An antibody Fv against a DUF4351 domain from Cylindrospermopsis

An arginine on one of the target's helices lay at the heart of this site, with heavy and light chain loops gathered around it. The target was a DUF4351 domain-containing protein from Cylindrospermopsis, possibly just one domain of it. Every structure and outcome here came from computer prediction, and none from a laboratory measurement.

Target sequence: MVIRQLTRRLGELSERRVGQIRQLSVPQLEELAESLLDFRQVSDLEAWLKDAEKSNDLKPQVDIQNGNQLDV

Starting antibody: VH: QVQLVQSGAEVKKPGASVKVSCRASGYISKMDILHWVRQAPGQGLEWMGWSLFGNGLTNYTQKFQGRVTLTTDTSINTAYMELSRLRPDDTAVYYCAREDFRGGGSDRLDPWGQGTLVTVSS VL: QSVLTQPPSASGSPGQSVTISCTGTSNDVRDLDSVSWYQHHPGKAPKLMIYEVSKRPSGVPDRFSGSKSGNTASLTVSGLQAEDEADYYCNSFASNDTVVFGGGTKLTVL

The two are predicted to dock like this:
Amino acid sequence: MVIRQLTRRLGELSERRVGQIRQLSVPQLEELAESLLDFRQVSDLEAWLKDAEKSNDLKPQVDIQNGNQLDV
Amino acid sequence: QVQLVQSGAEVKKPGASVKVSCRASGYISKMDILHWVRQAPGQGLEWMGWSLFGNGLTNYTQKFQGRVTLTTDTSINTAYMELSRLRPDDTAVYYCAREDFRGGGSDRLDPWGQGTLVTVSS
Amino acid sequence: QSVLTQPPSASGSPGQSVTISCTGTSNDVRDLDSVSWYQHHPGKAPKLMIYEVSKRPSGVPDRFSGSKSGNTASLTVSGLQAEDEADYYCNSFASNDTVVFGGGTKLTVL
């Protein structure tokens, strides 16, 4: 779903970007689905992915509805 | 600021395999993509493949399909390139390089490892 | 044979400008929107000089510039210096998400 929405908005995504997106947790995919509404070009996606990389996303995020805990 | 440090030179006989390591010093994430490029004596740079560090997704040039295996070990920030059924014309310097994807479609390779000489001779 | 075609050699005298071309010869690489250029001195790792056609990474002097027109990208080295003598490779990603290098150009400083 998210990849199809990104493709409509930005055009064809590279295999590397698709591979990166498929590593995202469900909460991260939900955040991306909201943020992509503001994307105008592929570089907006790349910046979003870089920020997700920086925000201590080395650890899996816990689903908000299963608990209100984000990884410490 | 990432540095890529590769394993040392190797001498192999035809038919053997070689496994070259590429260890990142500094930060590397599951989102990073590592490329492998070689240069045989008197030849240009030849791309071999890439691996996505976090989940091991790979893409190989057709020439090396079936002989090259790219793997990663996230616990020690290391990527590996294994080349099997070595031939004398596999003698080359093998480089790893990180794809820097930040900012505006940046399909660029930076930094590069120092290179690993693999010599294949009988 | 590379699908990115470069002249095998180029030369110039110190202080002059030299331009190295890189032409996409297949549909996979012909628009060249993401071309990068690498400098390679023998015995050292390749060094990124230009990315995204015309952008310079930090630490690369502004005498290195890039451009494109049609299916040809160009690297221009102005104010040529002895240390610029090296091999230069263009690079692009192909449509199947693979990477292509040009055949390389040996730049000689006379």
């Amino acid at each position: 779903m998210v990849i199809r929405q990104l493709t409509r908005r930005l055009g064809e995504l590279s295999e590397r970007r698709v591979g990166q997106i498929r590593q995202l947790s469900v909460p991260q995919l939900e955040e991306l689905a909201e943020s992509l509404l503001d994307f105008r070009q592929v570089s907006d996606l790349e910046a979003w992915l870089k920020d997700a990389e920086k925000s201590n996303d080395l650890k899996p995020q816990v689903d908000i509805q299963n608990g209100n805990q984000l990884d410490v | 600021q990432v540095q890529l440090v590769q394993s040392g030179a190797e001498v192999k006989k035809p038919g053997a395999s070689v496994k070259v390591s590429c260890r990142a010093s500094g930060y590397i994430s599951k989102m990073d993509i590592l490329h492998w490029v070689r240069q045989a004596p008197g030849q240009g740079l030849e791309w071999m493949g890439w691996s996505l560090f976090g989940n091991g997704l790979t893409n190989y040039t057709q020439k090396f399909q079936g002989r090259v295996t790219l793997t990663t070990d996230t616990s020690i920030n290391t990527a590996y390139m294994e080349l099997s059924r070595l031939r004398p014309d596999d003698t080359a310097v093998y480089y790893c390089a990180r794809e820097d994807f930040r900012g505006g479609g940046s399909d660029r390779l930076d930094p590069w490892g120092q290179g690993t000489l693999v010599t294949v001779s009988s | 044979q590379s699908v990115l075609t470069q002249p095998p050699s180029a030369s110039g005298s110190p202080g002059q400008s030299v331009t190295i071309s890189c032409t996409g010869t297949s549909n996979d690489v012909r628009d060249l929107d993401s071309v990068s250029w690498y400098q390679h001195h023998p015995g050292k790792a390749p060094k990124l000089m230009i990315y995204e056609v015309s952008k310079r990474p930090s630490g690369v002097p502004d005498r290195f510039s890039g451009s494109k027109s049609g299916n040809t990208a160009s690297l221009t080295v102005s104010g040529l210096q002895a240390e610029d003598e090296a091999d230069y490779y263009c690079n692009s990603f192909a449509s199947n998400d693979t990477v292509v290098f040009g055949g390389g150009t040996k730049l000689t400083v006379l």

Antibody residues are marked HC or LC, for heavy or light chain, and unmarked residues belong to the target. Numbering is sequential along each chain.

At the start, that arginine, Arg16, formed salt bridges with HC Glu99, HC Asp107 and LC Asp97, while HC Ile33, HC Trp50 and LC Phe93 packed against it. The first two heavy chain loops covered Gln20 and Gln23, and the third reached Leu49 and Lys50. Each step was compared with the parent sequence, the best design up to then.

We begin with HC Phe101→Ile and HC Gly104→Ser, which together ranked worse. The phenylalanine in CDR-H3 had rested on Leu49 and Lys50, whereas isoleucine reached only Leu49, and the serine made no steady contact. Losing the broad ring may have mattered, but this step could not separate the substitutions.

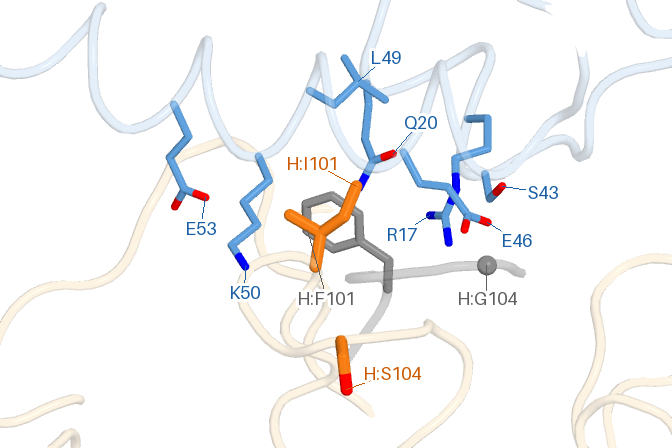
HC Phe101→Ile and HC Gly104→Ser near Glu46, Leu49 and Lys50, with old side chains gray, new ones orange and target residues blue. Each close-up shows one of several predicted models, with close polar atoms joined by dashes; the text counts only contacts that most of the models share.

HC Asn55→Gln with LC Phe93→Glu was predicted to impair binding. The asparagine had lain against Gln23 and the phenylalanine against Arg16, but the variant could not be placed reliably. An extra acid near the arginine, attractive on paper, did not make this pair work.

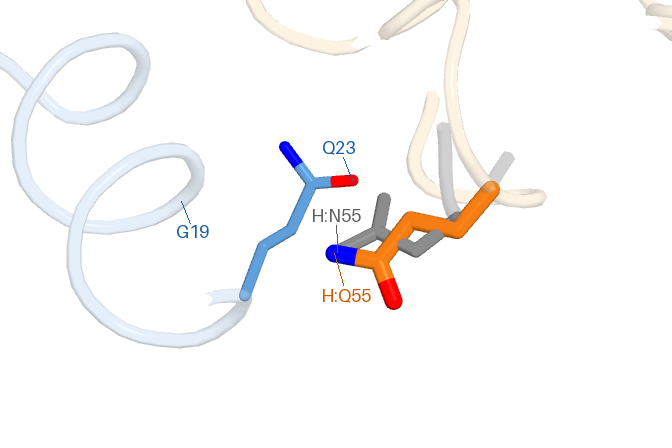
HC Asn55→Gln beside Gly19 and Gln23, with the variant laid onto the earlier pose.

The next step, HC Lys30→Tyr with HC Gly54→Gln, ranked below the parent sequence. The tyrosine kept the backbone hydrogen bond to Gln23 and added contacts with Gln28, Glu53 and Leu58, while the glutamine packed on Gln23. These richer contacts did not explain the decline.

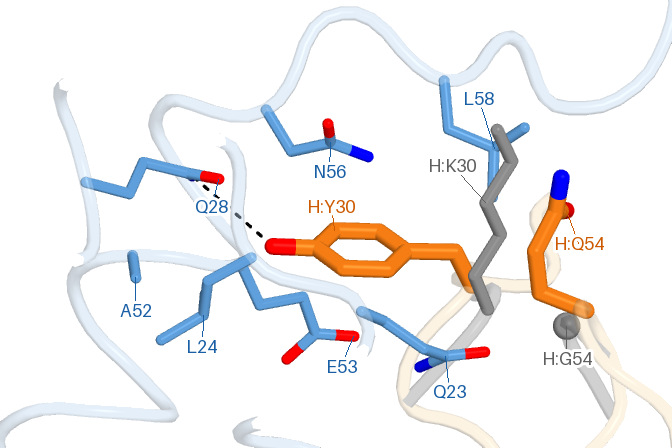
HC Lys30→Tyr and HC Gly54→Gln among Gln23, Gln28, Glu53 and Leu58.

With HC Glu99→Val, the design was predicted to bind more weakly. This CDR-H3 glutamate had bridged to both Arg16 and Arg17, and without it no dependable pose emerged. Valine cannot balance a positive charge, which probably left the arginines poorly accommodated.

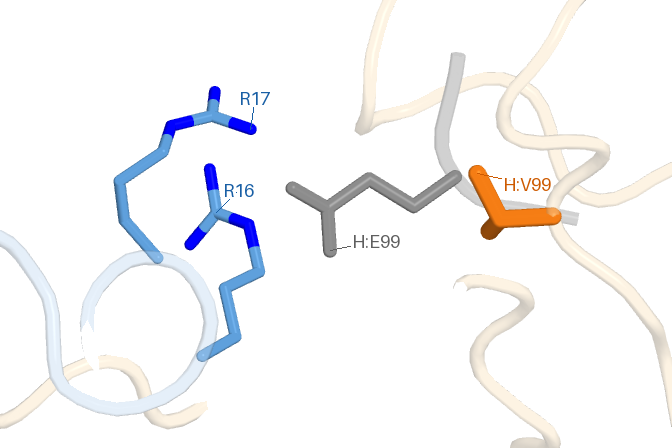
HC Glu99→Val beside Arg16 and Arg17.

HC Tyr27→Arg with LC Ser34→His ranked better and became the parent sequence. The tyrosine had grazed Glu53, the arginine merely brushed Leu58, and LC position 34 had no steady contact either way. The pose shifted, bringing HC Phe101 onto Glu46 and moving HC Arg102 from Lys50 to Glu53, so the benefit may have been indirect.

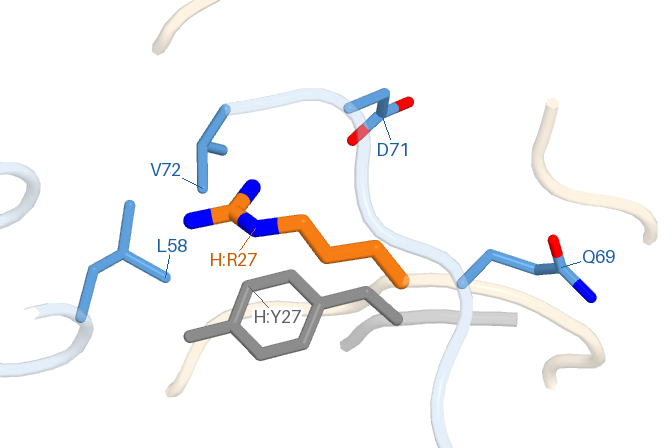
HC Tyr27→Arg near Leu58, with the old binder laid onto the new pose.

A weaker interaction was predicted for LC Asp97→Trp. The CDR-L3 aspartate had formed a salt bridge with Arg16 and hydrogen bonds to the backbone of Glu15 and Arg16. Tryptophan leaned on Ser14 and bonded to Arg16 through its own backbone, but lost the salt bridge. Its bulk seemed a poor exchange for a well-placed carboxylate.

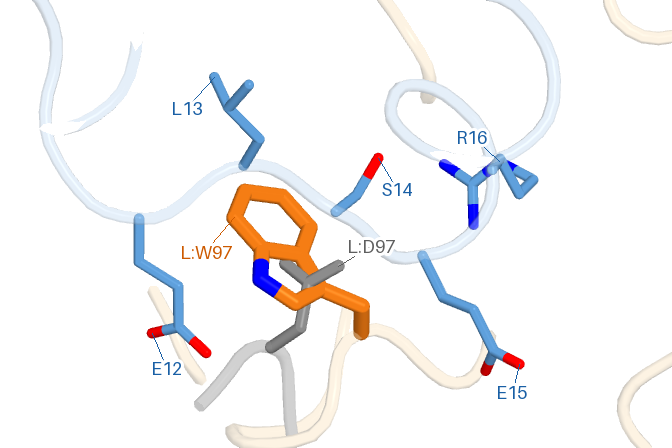
LC Asp97→Trp beside Ser14, Glu15 and Arg16.

Combining HC Asn55→Thr and HC Gly105→Lys also ranked worse. Threonine still touched Gln23 but lost the backbone hydrogen bond to it, and the lysine hardly reached Glu46. The pose moved, and HC Phe101 left Glu46. Either substitution could have been responsible.

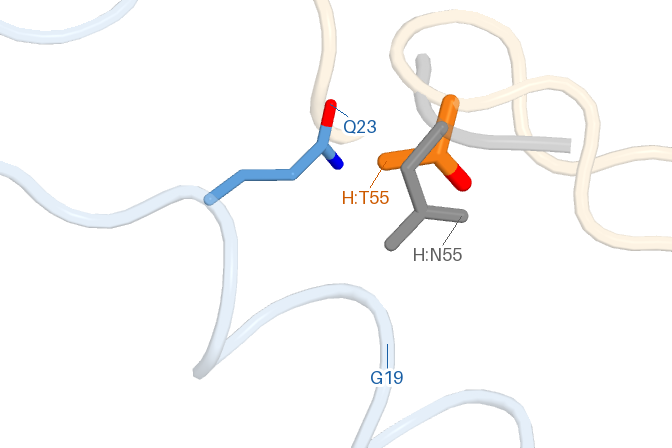
HC Asn55→Thr beside Gly19 and Gln23.

HC Glu99→Arg ranked far worse. A positive side chain replaced the acid that had paired with Arg16, and no convincing pose remained. Removing this charge had hurt and reversing it hurt more, as one would expect from repulsion between arginines.

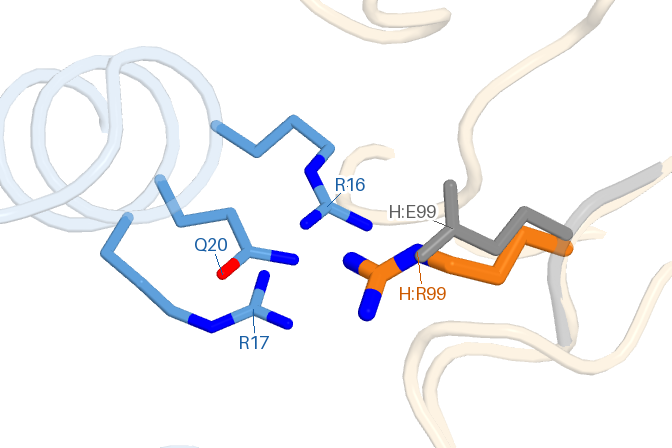
HC Glu99→Arg near Arg16, Arg17 and Gln20, with the variant laid onto the earlier pose.

Predicted binding weakened with HC Lys30→Gly and LC Asp97→Thr. Glycine preserved the backbone hydrogen bond to Gln23, which needs no side chain. Threonine only packed on Glu15, giving up the aspartate's salt bridge and hydrogen bonds as the pose shifted. That loss was the likelier cause, though it was not isolated.

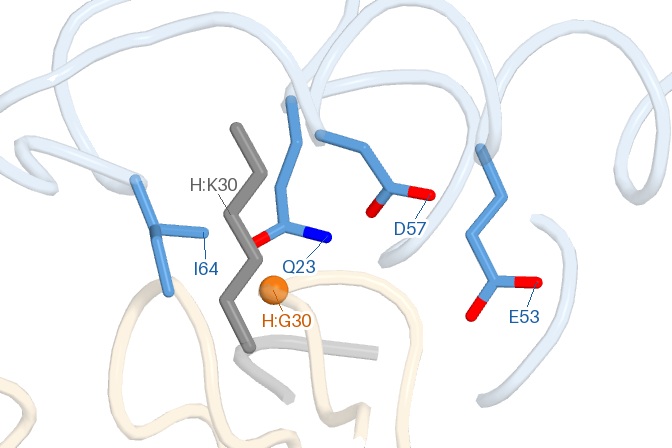
HC Lys30→Gly near Gln23, Glu53 and Asp57.

Then came HC Met31→Lys with HC Trp50→Met, which ranked much worse. The original methionine had nestled among Gln20, Leu24 and Glu53, and the tryptophan had covered Glu15 and Arg16. The variant's placement was uncertain. Putting a charge into a packed position and removing a large ring could each have been costly.

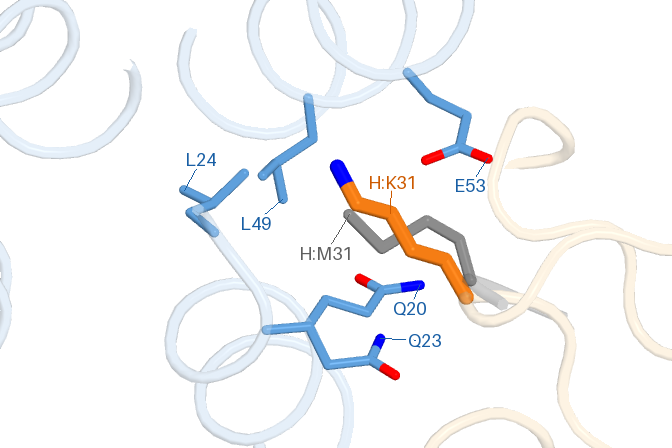
HC Met31→Lys among Gln20, Leu24, Leu49 and Glu53, with the variant laid onto the earlier pose.

HC Ser29→Pro was predicted to improve binding and was carried forward. Proline gave up the serine's hydrogen bond to Glu53 but still packed there. In the shifted pose, the backbone of HC Lys30 bonded to Glu53, HC Met31 reached Leu49 and HC Phe101 reached Gln20. Proline restricts the backbone, and may have held CDR-H1 in a more suitable shape.

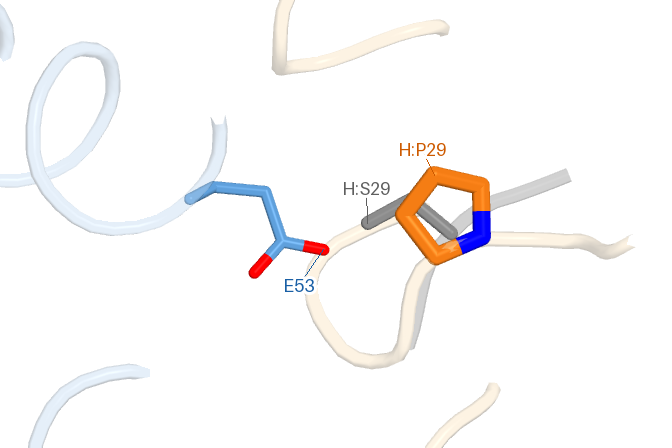
HC Ser29→Pro beside Glu53.

The pair HC Ser106→Arg and LC Asp97→Glu ranked worse. Glutamate retained the aspartate's salt bridge and hydrogen bonds. The new arginine, however, lost the serine's hydrogen bond to Glu46 and lay against Arg16, whose bridge to HC Asp107 disappeared. Crowded positive charge was a plausible cause, though the longer acid may have contributed.

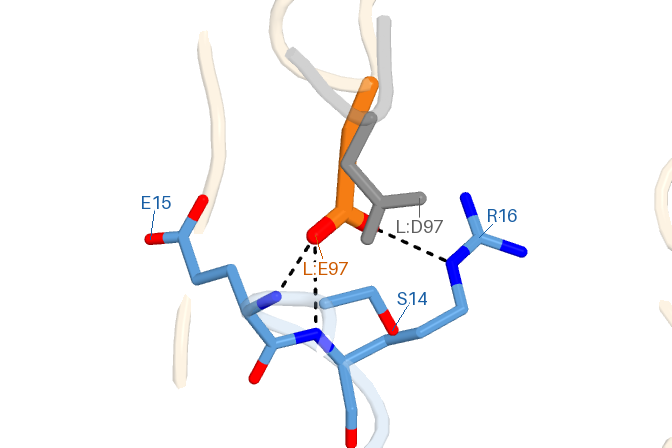
LC Asp97→Glu beside Ser14, Glu15 and Arg16.

HC Ile33→Val with HC Leu57→Ala was predicted to bind more tightly, giving a new parent sequence. Valine still packed on Arg16, alanine dropped the leucine's faint contacts with Glu15 and Gly19, and HC Asn55 gained a hydrogen bond to the Gly19 backbone. Smaller side chains perhaps let the loops settle, but neither could be credited alone.

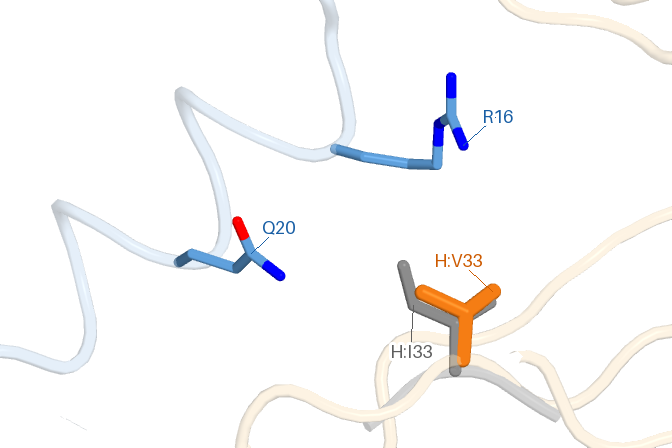
HC Ile33→Val beside Arg16 and Gln20.

For HC Gly54→His, the ranking was far worse. The backbone of this CDR-H2 glycine had hydrogen-bonded to Gln23, which histidine scarcely touched. HC Asn55 lost its own bond to Gln23, and HC Asp107 lost its bridge to Arg16. Together with the earlier glutamine variant, this suggested that the loop needed glycine's small size or backbone freedom.

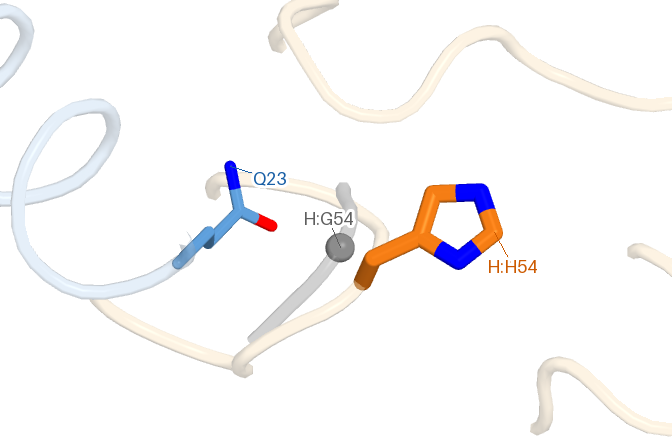
HC Gly54→His beside Gln23.

HC Leu52→Phe with HC Phe101→Lys was predicted to impair binding severely. The leucine had fitted against Gly19, Gln20 and Gln23, and the phenylalanine had spanned Arg17, Gln20, Leu49 and Lys50. No trustworthy pose was found. The new ring may have been too bulky, or the lysine repelled by its positive neighbors.

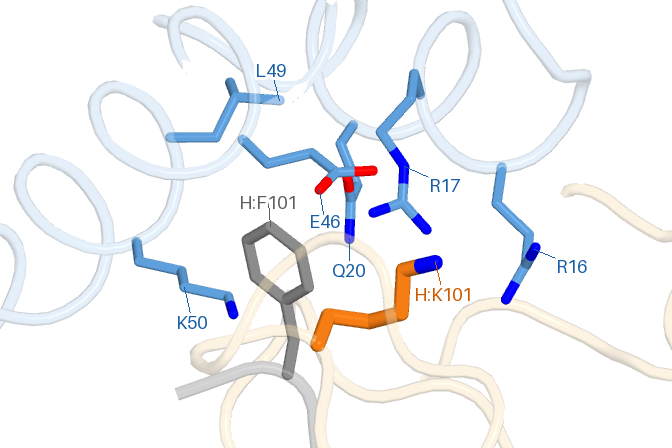
HC Phe101→Lys among Arg17, Gln20, Leu49 and Lys50, with the variant laid onto the earlier pose.

HC Gly105→Tyr likewise ranked far worse. The glycine's backbone had bonded to Lys50, whereas tyrosine found no lasting contact. Lysine here had also been part of a poorer design, so this stretch of CDR-H3 may not have tolerated a large side chain.

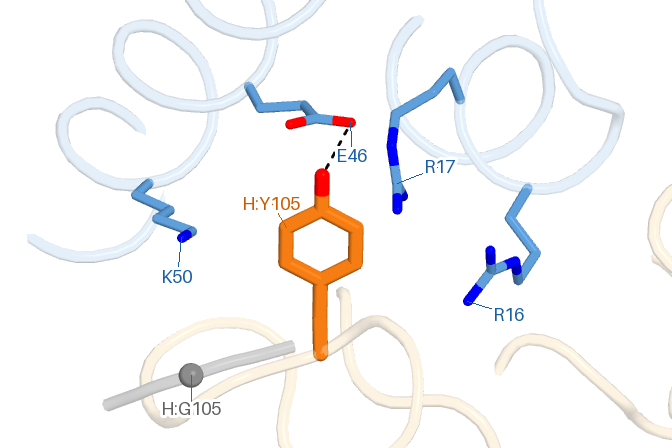
HC Gly105→Tyr near Glu46 and Lys50, with the old binder laid onto the new pose.

Tighter binding was predicted for HC Arg102→Val, which joined the parent sequence. Valine packed on Glu53 and Lys54 as the arginine had, and HC Arg27 gained a salt bridge with Glu53. Removing the charge may have eased repulsion from Lys54 and left Glu53 freer to pair with CDR-H1.

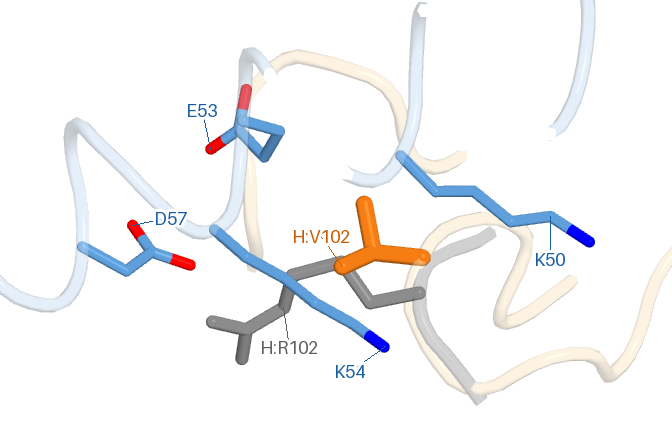
HC Arg102→Val near Lys50, Glu53, Lys54 and Asp57.

HC Phe101→Ile, now on its own, ranked far below the parent sequence. The ring had contacted Arg17, Gln20, Glu46, Leu49 and Lys50, while isoleucine only skimmed Arg17, Gln20 and Lys50. A new hydrogen bond from HC Asn59 to Glu15 did not compensate. Being hydrophobic was apparently not enough without the ring's reach.

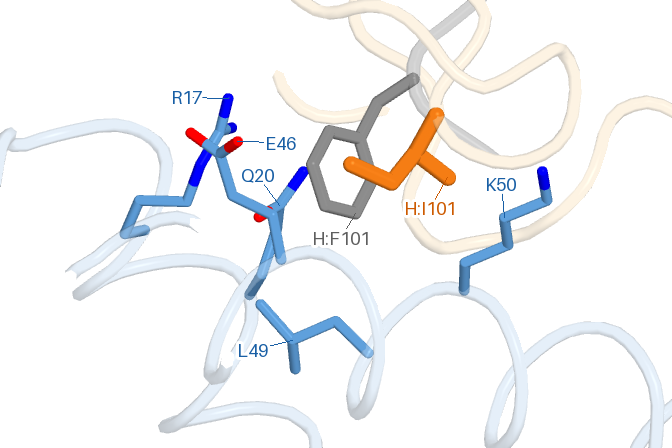
HC Phe101→Ile among Arg17, Gln20, Glu46, Leu49 and Lys50.

The best design overall therefore carried HC Tyr27→Arg, HC Ser29→Pro, HC Ile33→Val, HC Leu57→Ala, HC Arg102→Val and LC Ser34→His. It ranked far better than the start, and its interface was predicted with confidence.

Final antibody: VH: QVQLVQSGAEVKKPGASVKVSCRASGRIPKMDVLHWVRQAPGQGLEWMGWSLFGNGATNYTQKFQGRVTLTTDTSINTAYMELSRLRPDDTAVYYCAREDFVGGGSDRLDPWGQGTLVTVSS VL: QSVLTQPPSASGSPGQSVTISCTGTSNDVRDLDHVSWYQHHPGKAPKLMIYEVSKRPSGVPDRFSGSKSGNTASLTVSGLQAEDEADYYCNSFASNDTVVFGGGTKLTVL

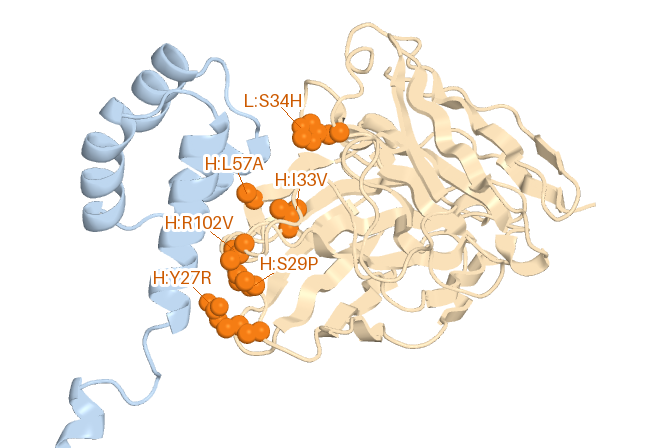
The whole final complex, with the target pale blue, the binder pale orange and side chains that differ from the start as orange spheres.

So what did this target want? Around Arg16, the predictions favored acids at HC 99 and LC 97, accompanied by HC Asp107 and packing from HC Val33, HC Trp50 and LC Phe93. They favored a broad aromatic ring at HC 101, with HC Met31 and HC Leu52 retained against Gln20, although those last two were only changed in pairs. Glycines at HC 54 and HC 105 were preferred, and HC Asn55 remained as a hydrogen-bonding partner for Gly19 and Gln23. Near Glu53, the favored arrangement was proline at HC 29, a small neutral side chain at HC 102, and HC Arg27 bridging to Glu53 and Asp57.

The things to avoid, by these predictions, were positive charge near Arg16, loss of its acidic partners, a smaller side chain at HC 101, and bulk in place of those glycines. Extra contacts alone did not make a design rank better.